Biochemist: The target is a bacterial ABM domain-containing protein, with the sequence MSVLTIIARLKAKPGHEADLERELSALLAPTRAEKGCIQYDMHRSHQDPGLFYFYENWESRELWNDHMKTPHITGFGAKQGDLAESWELFEGEKVG

The starting minibinder is DPPPDFSDHLRRMQRAIRRGDEEEARQTLIDHKRQAIEEGDKELLGAANWLIFMFKNFLKKKNQ

Predicted structure:
């Protein structure tokens, strides 16, 4: 019922910034086509060119859970250890 | 009672990491993989890569 907000932070390994950006960018179209995806916006940090944030809104946690099991996400998940040094996640809801 | 889903394992992993509880973080990953294998749930098993990444990052920070 309530919208789930996800803010995901990924930091590229040194020297893999462009590869990570390319692989993350490839997730945009398939994710935006998923059931329950309200918003899925990728951001590159001005301070650190290898640091990316996703701002996401999903119709429900159940649909976000389905998203995390899609082939495009699990496929990237298999590669991320070669490209990124960290992945961090905020899960919440809009309050303002 | 439905079996745990990826998000249940994710919240458990995040809680373990916040507490600095390496044993619980490791056990979360083990339990996720075991469940996915026992249920024949290839999608759930594929999602394990996210938990593996979180766990490896946790260990890296702990050793710094």
């Amino acid at each position: 019922m309530s919208v789930l907000t996800i803010i995901a932070r990924l930091k590229a390994k040194p020297g893999h910034e462009a590869d990570l950006e390319r692989e993350l960018s490839a997730l945009l179209a398939p994710t935006r086509a998923e059931k329950g995806c309200i918003q899925y916006d990728m951001h590159r940090s001005h301070q650190d060119p290898g640091l990316f944030y996703f701002y996401e809104n999903w119709e429900s946690r159940e649909l976000w859970n389905d998203h995390m099991k899609t082939p495009h996400i699990t496929g990237f998940g298999a590669k991320q250890g070669d490209l990124a040094e960290s992945w961090e996640l905020f899960e919440g809801e809009k309050v303002g | 009672d439905p079996p745990p889903d990826f998000s249940d394992h994710l919240r458990r992993m995040q809680r373990a990491i916040r507490r600095g509880d390496e044993e619980e973080a490791r056990q979360t990953l083990i339990d996720h993989k075991r469940q996915a294998i026992e249920e024949g749930d290839k999608e759930l098993l594929g999602a394990a890569n996210w938990l593996i990444f979180m766990f490896k990052n946790f260990l890296k920070k702990k050793n710094q």

Structural biologist: All the structures and shifts in binding here are computational predictions, unconfirmed by measurement.

Biochemist: The first variant makes the changes S7Q and W50L in the binder. What do those residues touch?

Structural biologist: S7, in helix 1, lies against target R61 and makes a backbone hydrogen bond to N65. W50, in helix 3, sits among target M68, I73, F76, G77, Q80 and W87. The variant is a poorer predicted binder, with no reliable placement on the target. Leucine may underfill that largely hydrophobic pocket, but either change could be responsible.

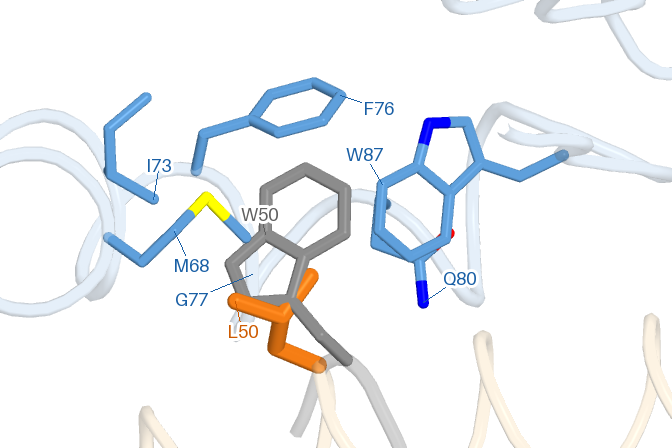
Binder change W50L, with the old side chain gray, the new one orange, and target residues including M68, F76 and W87 blue. Each close-up shows one of several predicted models, with close polar atoms joined by dashes; some don't hold up in repeat predictions, and the text doesn't count them.

Biochemist: What about N57R with K61E, in helix 3?

Structural biologist: Binder N57 only grazes target E85 and S86, as K61 does target E88. Predicted binding is about the same, so the parent sequence stays. The arginine rests on target S86 and the glutamate finds no lasting partner. Binder S7 and D41 gain polar contacts with target E91 and K69, to no net benefit.

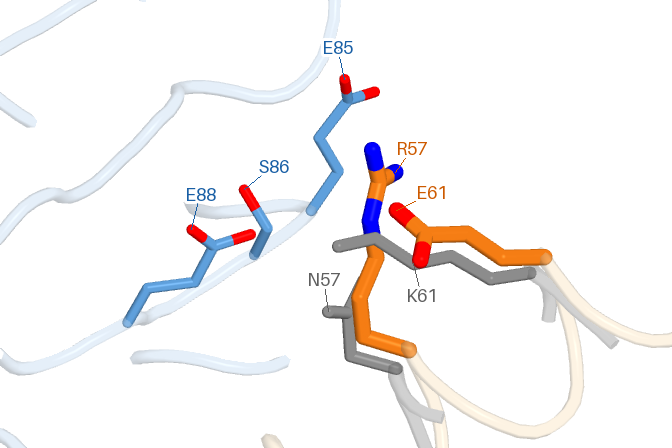
N57R and K61E beside target E85, S86 and E88.

Biochemist: And two aspartates, S7D and N49D?

Structural biologist: The serine contacts target R61 and N65, while binder N49, in helix 3, lies over target G77 and A78. This pair gives a poorer predicted binder. Its position on the target is uncertain, so the contacts cannot say which new charge is at fault.

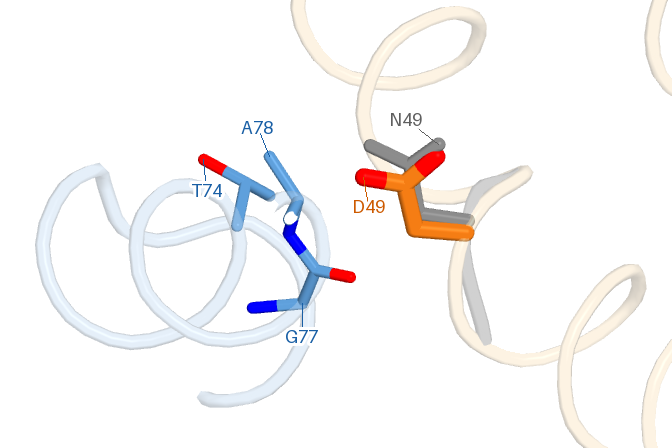
N49D near target T74, G77 and A78, with the variant laid onto the parent's pose.

Biochemist: How does W50F fare alone?

Structural biologist: It replaces the tryptophan in the pocket around target M68, F76 and W87. The result is a better predicted binder and becomes the parent sequence. Phenylalanine touches the same residues, so the contacts leave the gain unexplained. Perhaps the smaller, wholly nonpolar ring fits more comfortably.

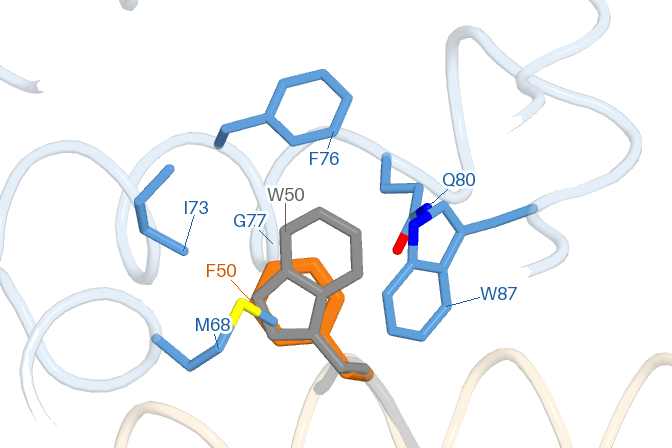
W50F among target M68, I73, F76, G77, Q80 and W87.

Biochemist: What does S7Q do on that background?

Structural biologist: Here the serine hydrogen-bonds to target R61, besides its backbone bond to N65. Glutamine makes a far poorer predicted binder, without a dependable bound arrangement. The short hydroxyl side chain may offer a bonding geometry that a long amide cannot reproduce.

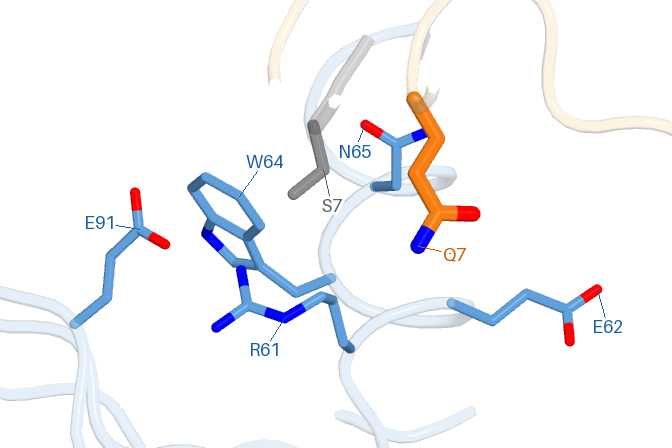
S7Q with target R61, E62, W64, N65 and E91.

Biochemist: What happens with N57Q and K61R?

Structural biologist: Binder N57 now bonds to the backbone of target E85, and K61 has no stable partner. This is a far better predicted binder, and both changes carry forward. Q57 packs against target S86 and hydrogen-bonds to the backbone of W87, while the binder's new R61 forms a salt bridge with target E88. Both seem well shaped to reach this strand, though their shares of the gain cannot be separated.

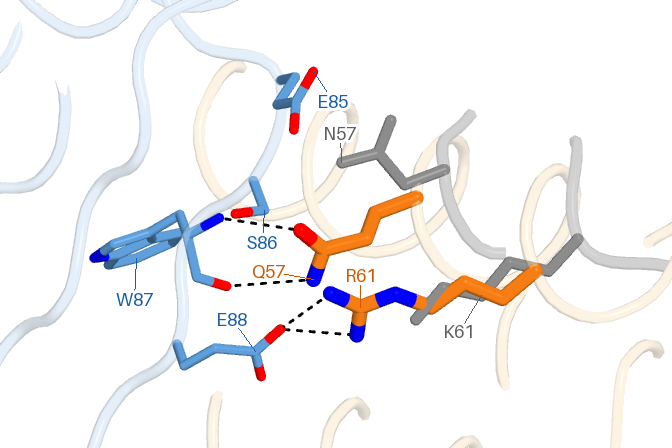
N57Q and K61R along target E85, S86, W87 and E88.

Biochemist: And D5T together with E43G?

Structural biologist: D5, in a binder loop, hydrogen-bonds to target N65 and pairs with K69. Binder E43, in helix 3, merely brushes target K69 and T74. The pair yields a better predicted binder, the new parent sequence. Neither new residue makes much contact, but binder F6 gains target W64, and binder L10 and Q14 reach target L89. Helix 1 may settle differently, outweighing the lost salt bridge.

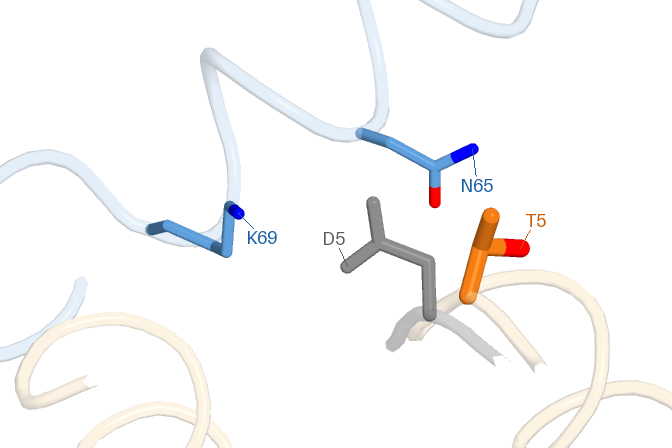
D5T near target N65 and K69.

Biochemist: What comes of S7V and L10F, both in helix 1?

Structural biologist: The serine bonds to target R61 and N65, and the leucine rests on target W64 and L89. The variant is a poorer predicted binder. Valine keeps the backbone bond but has no hydroxyl for target R61, and phenylalanine trades target W64 for W87. Either could account for the decline.

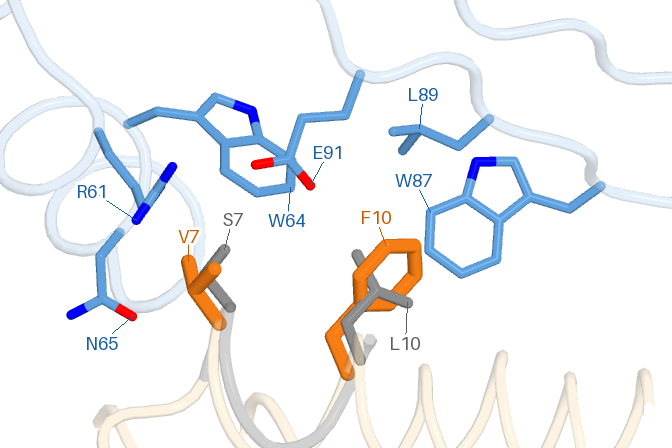
S7V and L10F with target R61, W64, N65, W87 and L89.

Biochemist: Binder Q57 touches target S86 and bonds to the W87 backbone. What does Q57H do?

Structural biologist: It makes a poorer predicted binder. Histidine still meets target S86, but the backbone bond goes, as does the salt bridge from binder R61 to target E88. A rigid ring probably cannot place its polar atoms where glutamine does.

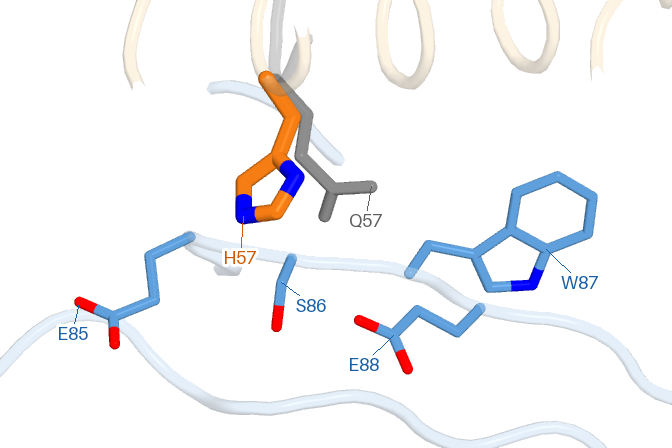
Q57H beside target E85, S86, W87 and E88.

Biochemist: And F6Y?

Structural biologist: Binder F6, in helix 1, leans on target W64 and M68. With tyrosine, the design is a poorer predicted binder. The ring keeps both partners, yet the helix loses its contacts with target L89 and the salt bridge from binder R11 to target E91. Accommodating the hydroxyl may nudge the helix aside.

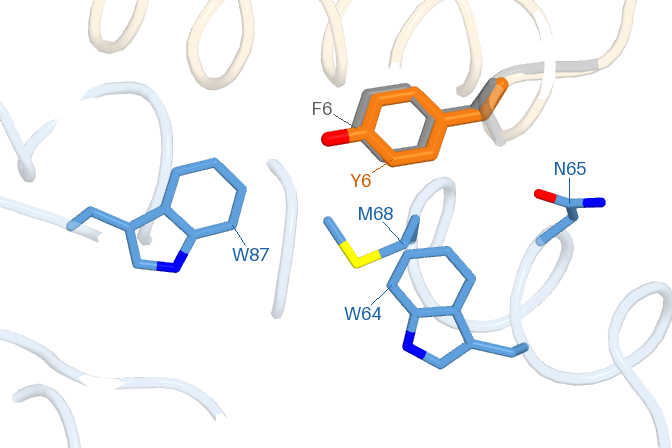
F6Y with target W64, N65, M68 and W87.

Biochemist: How about A47Q with Q57K?

Structural biologist: Binder A47, in helix 3, lightly touches target M68 and T74, and Q57 holds the target strand at S86 and W87. This is a far poorer predicted binder, with no trustworthy model of the complex. Glutamine might crowd the pocket's edge, or lysine might forfeit the backbone bond, but both ideas are conjecture.

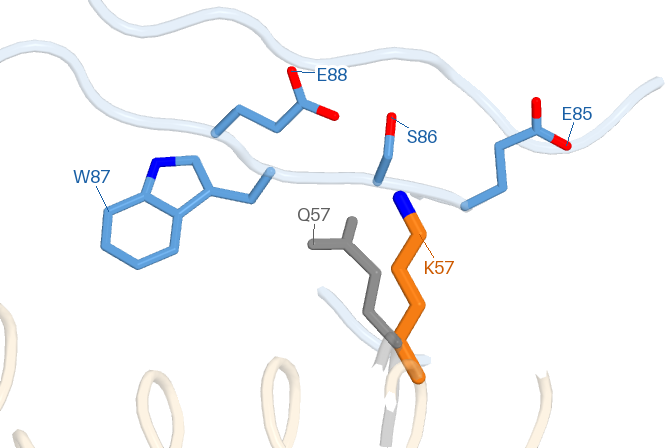
Q57K near target E85, S86, W87 and E88.

Biochemist: What does F53Y do?

Structural biologist: Binder F53, in helix 3, nestles against target Q80, G81, A84, E85, S86 and W87. Adding the hydroxyl gives a poorer predicted binder. Tyrosine hydrogen-bonds to the backbone of target A84 and E85 but leaves W87, and the salt bridge to target E88 breaks. The new bonds apparently do not repay those losses.

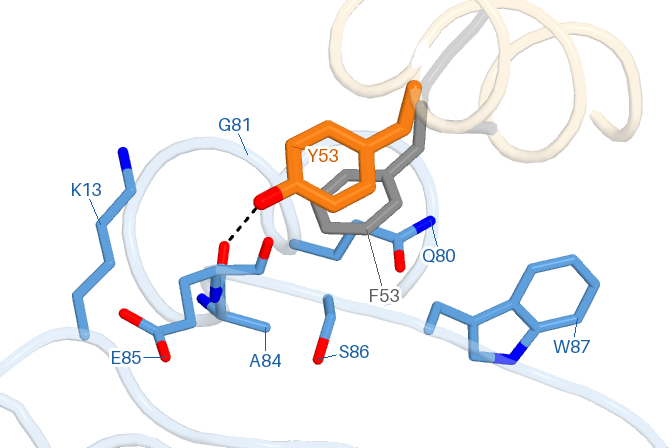
F53Y among target residues including Q80, A84, E85 and W87.

Biochemist: Binder G46, in helix 3, scarcely reaches target T74. What about G46A?

Structural biologist: It is neither a better nor a poorer predicted binder, so glycine stays. The added methyl sits against target T74, a contact that seems to count for little.

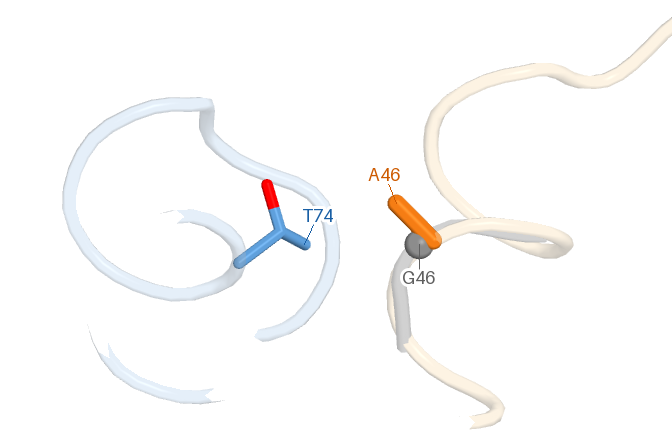
G46A beside target T74.

Biochemist: And N49P, where the asparagine rests on target G77?

Structural biologist: Predicted binding is essentially unchanged, and the change is not kept. Proline also rests on target G77, although binder R11 loses its salt bridge to target E91. Proline often disturbs helices, but the model tolerates it here, suggesting that the amide is dispensable.

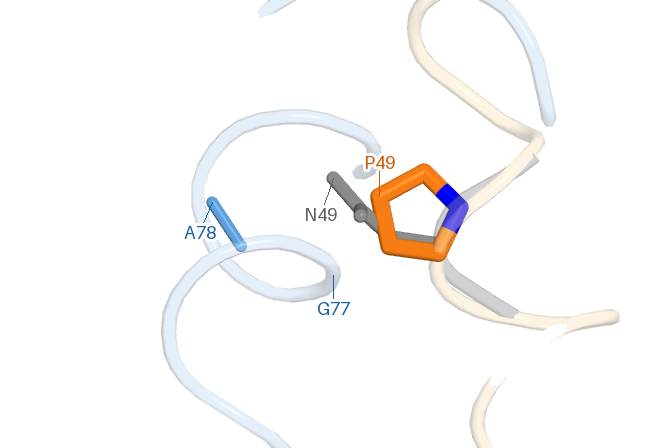
N49P over target G77 and A78.

Biochemist: What happens when S7Y accompanies F53V?

Structural biologist: The serine bonds to target R61, and the phenylalanine covers the target patch from Q80 to W87. A poorer predicted binder results. Tyrosine bonds to target E91 in place of R61, valine reaches only target Q80 and S86, and binder Q57 loses its backbone bond. Thinner packing is a plausible cause, though the tyrosine may contribute.

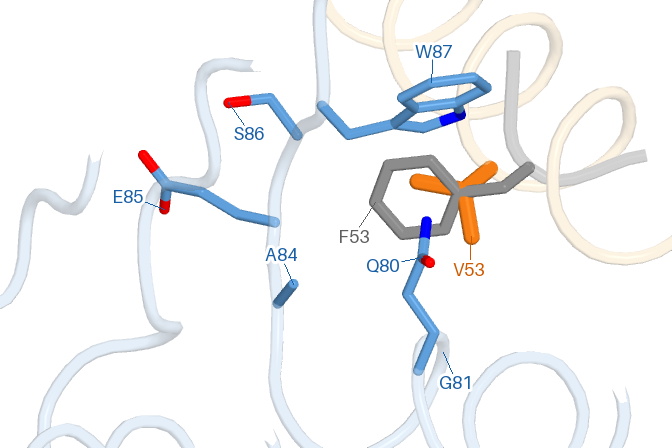
F53V with target Q80, G81, A84, E85, S86 and W87.

Biochemist: And G46Q with F53W?

Structural biologist: The glycine skims target T74, and the phenylalanine fills that same patch. This variant is a far poorer predicted binder. Glutamine bonds to target T74 and tryptophan keeps most of the old ring's partners, but binder Q57 and R61 lose their grip on the target strand. The larger ring may lever helix 3 away, although neither change is isolated.

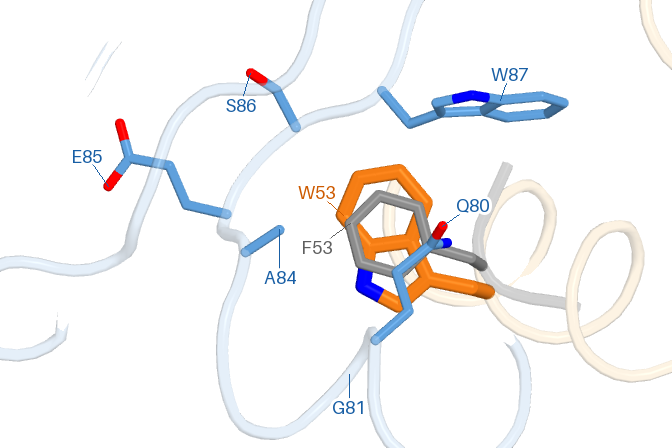
F53W among target residues including Q80, S86 and W87.

Biochemist: What about Q14E and F50M?

Structural biologist: Binder Q14, in helix 1, bonds to the backbone of target L89, and F50 occupies the hydrophobic pocket. Together the changes make a far poorer predicted binder. Glutamate loses that bond and lies near the like charge of target E91. Methionine keeps target M68, G77 and W87 but misses I73, F76 and Q80, and binder Q57 shifts to target E85. Repulsion and a looser pocket may both matter.

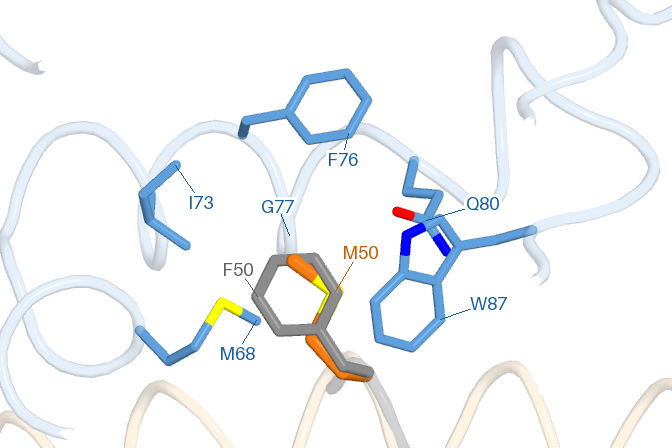
F50M among target M68, I73, F76, G77, Q80 and W87.

Biochemist: And L29I with N49D?

Structural biologist: Binder L29, in helix 2, has no persistent target contact, and N49 lies on target G77. The variant is a comparable predicted binder, so the parent sequence stands. Isoleucine stays off the target and aspartate keeps the G77 contact. Binder R11 and Q14 lose their polar links while S7 gains one to target N65, apparently at little net cost.

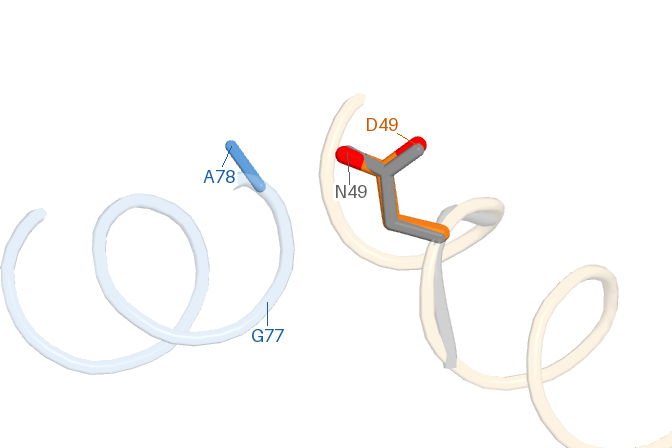
N49D over target G77 and A78.

Biochemist: Which design is best overall?

Structural biologist: The one carrying D5T, E43G, W50F, N57Q and K61R. It is a far better predicted binder than the start, with a confidently modelled interface.

Its sequence is DPPPTFSDHLRRMQRAIRRGDEEEARQTLIDHKRQAIEEGDKGLLGAANFLIFMFKQFLKRKNQ

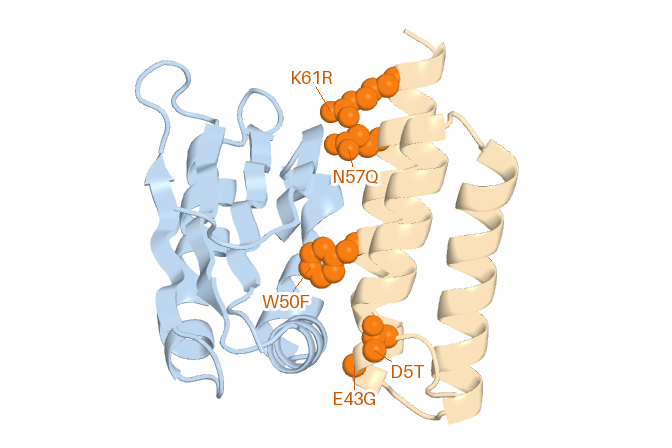
The final complex, with the target pale blue, the binder pale orange and side chains that differ from the start as orange spheres.

Biochemist: So what does this target want from a binder?

Structural biologist: The predictions favor phenylalanine at binder positions 50 and 53, one in the pocket around target M68 and F76, the other between target Q80 and W87. Further along helix 3, they favor glutamine at 57 to bond with the target strand's backbone, together with arginine at 61 opposite target E88. In helix 1, they favor nonpolar F6 and L10 against target W64, a small serine at 7 bonding to target R61, and neutral Q14 by target L89. Binder positions 46 and 49 look more permissive.

They argue against hydroxyls on the rings at binder positions 6 and 53, glutamine at 7 and histidine at 57. Paired changes also caution, less directly, against nonaromatic residues at 50, resizing 53 and placing negative charge near target E91. An added contact is no guarantee of better predicted binding, especially when it displaces those already holding the target's strand.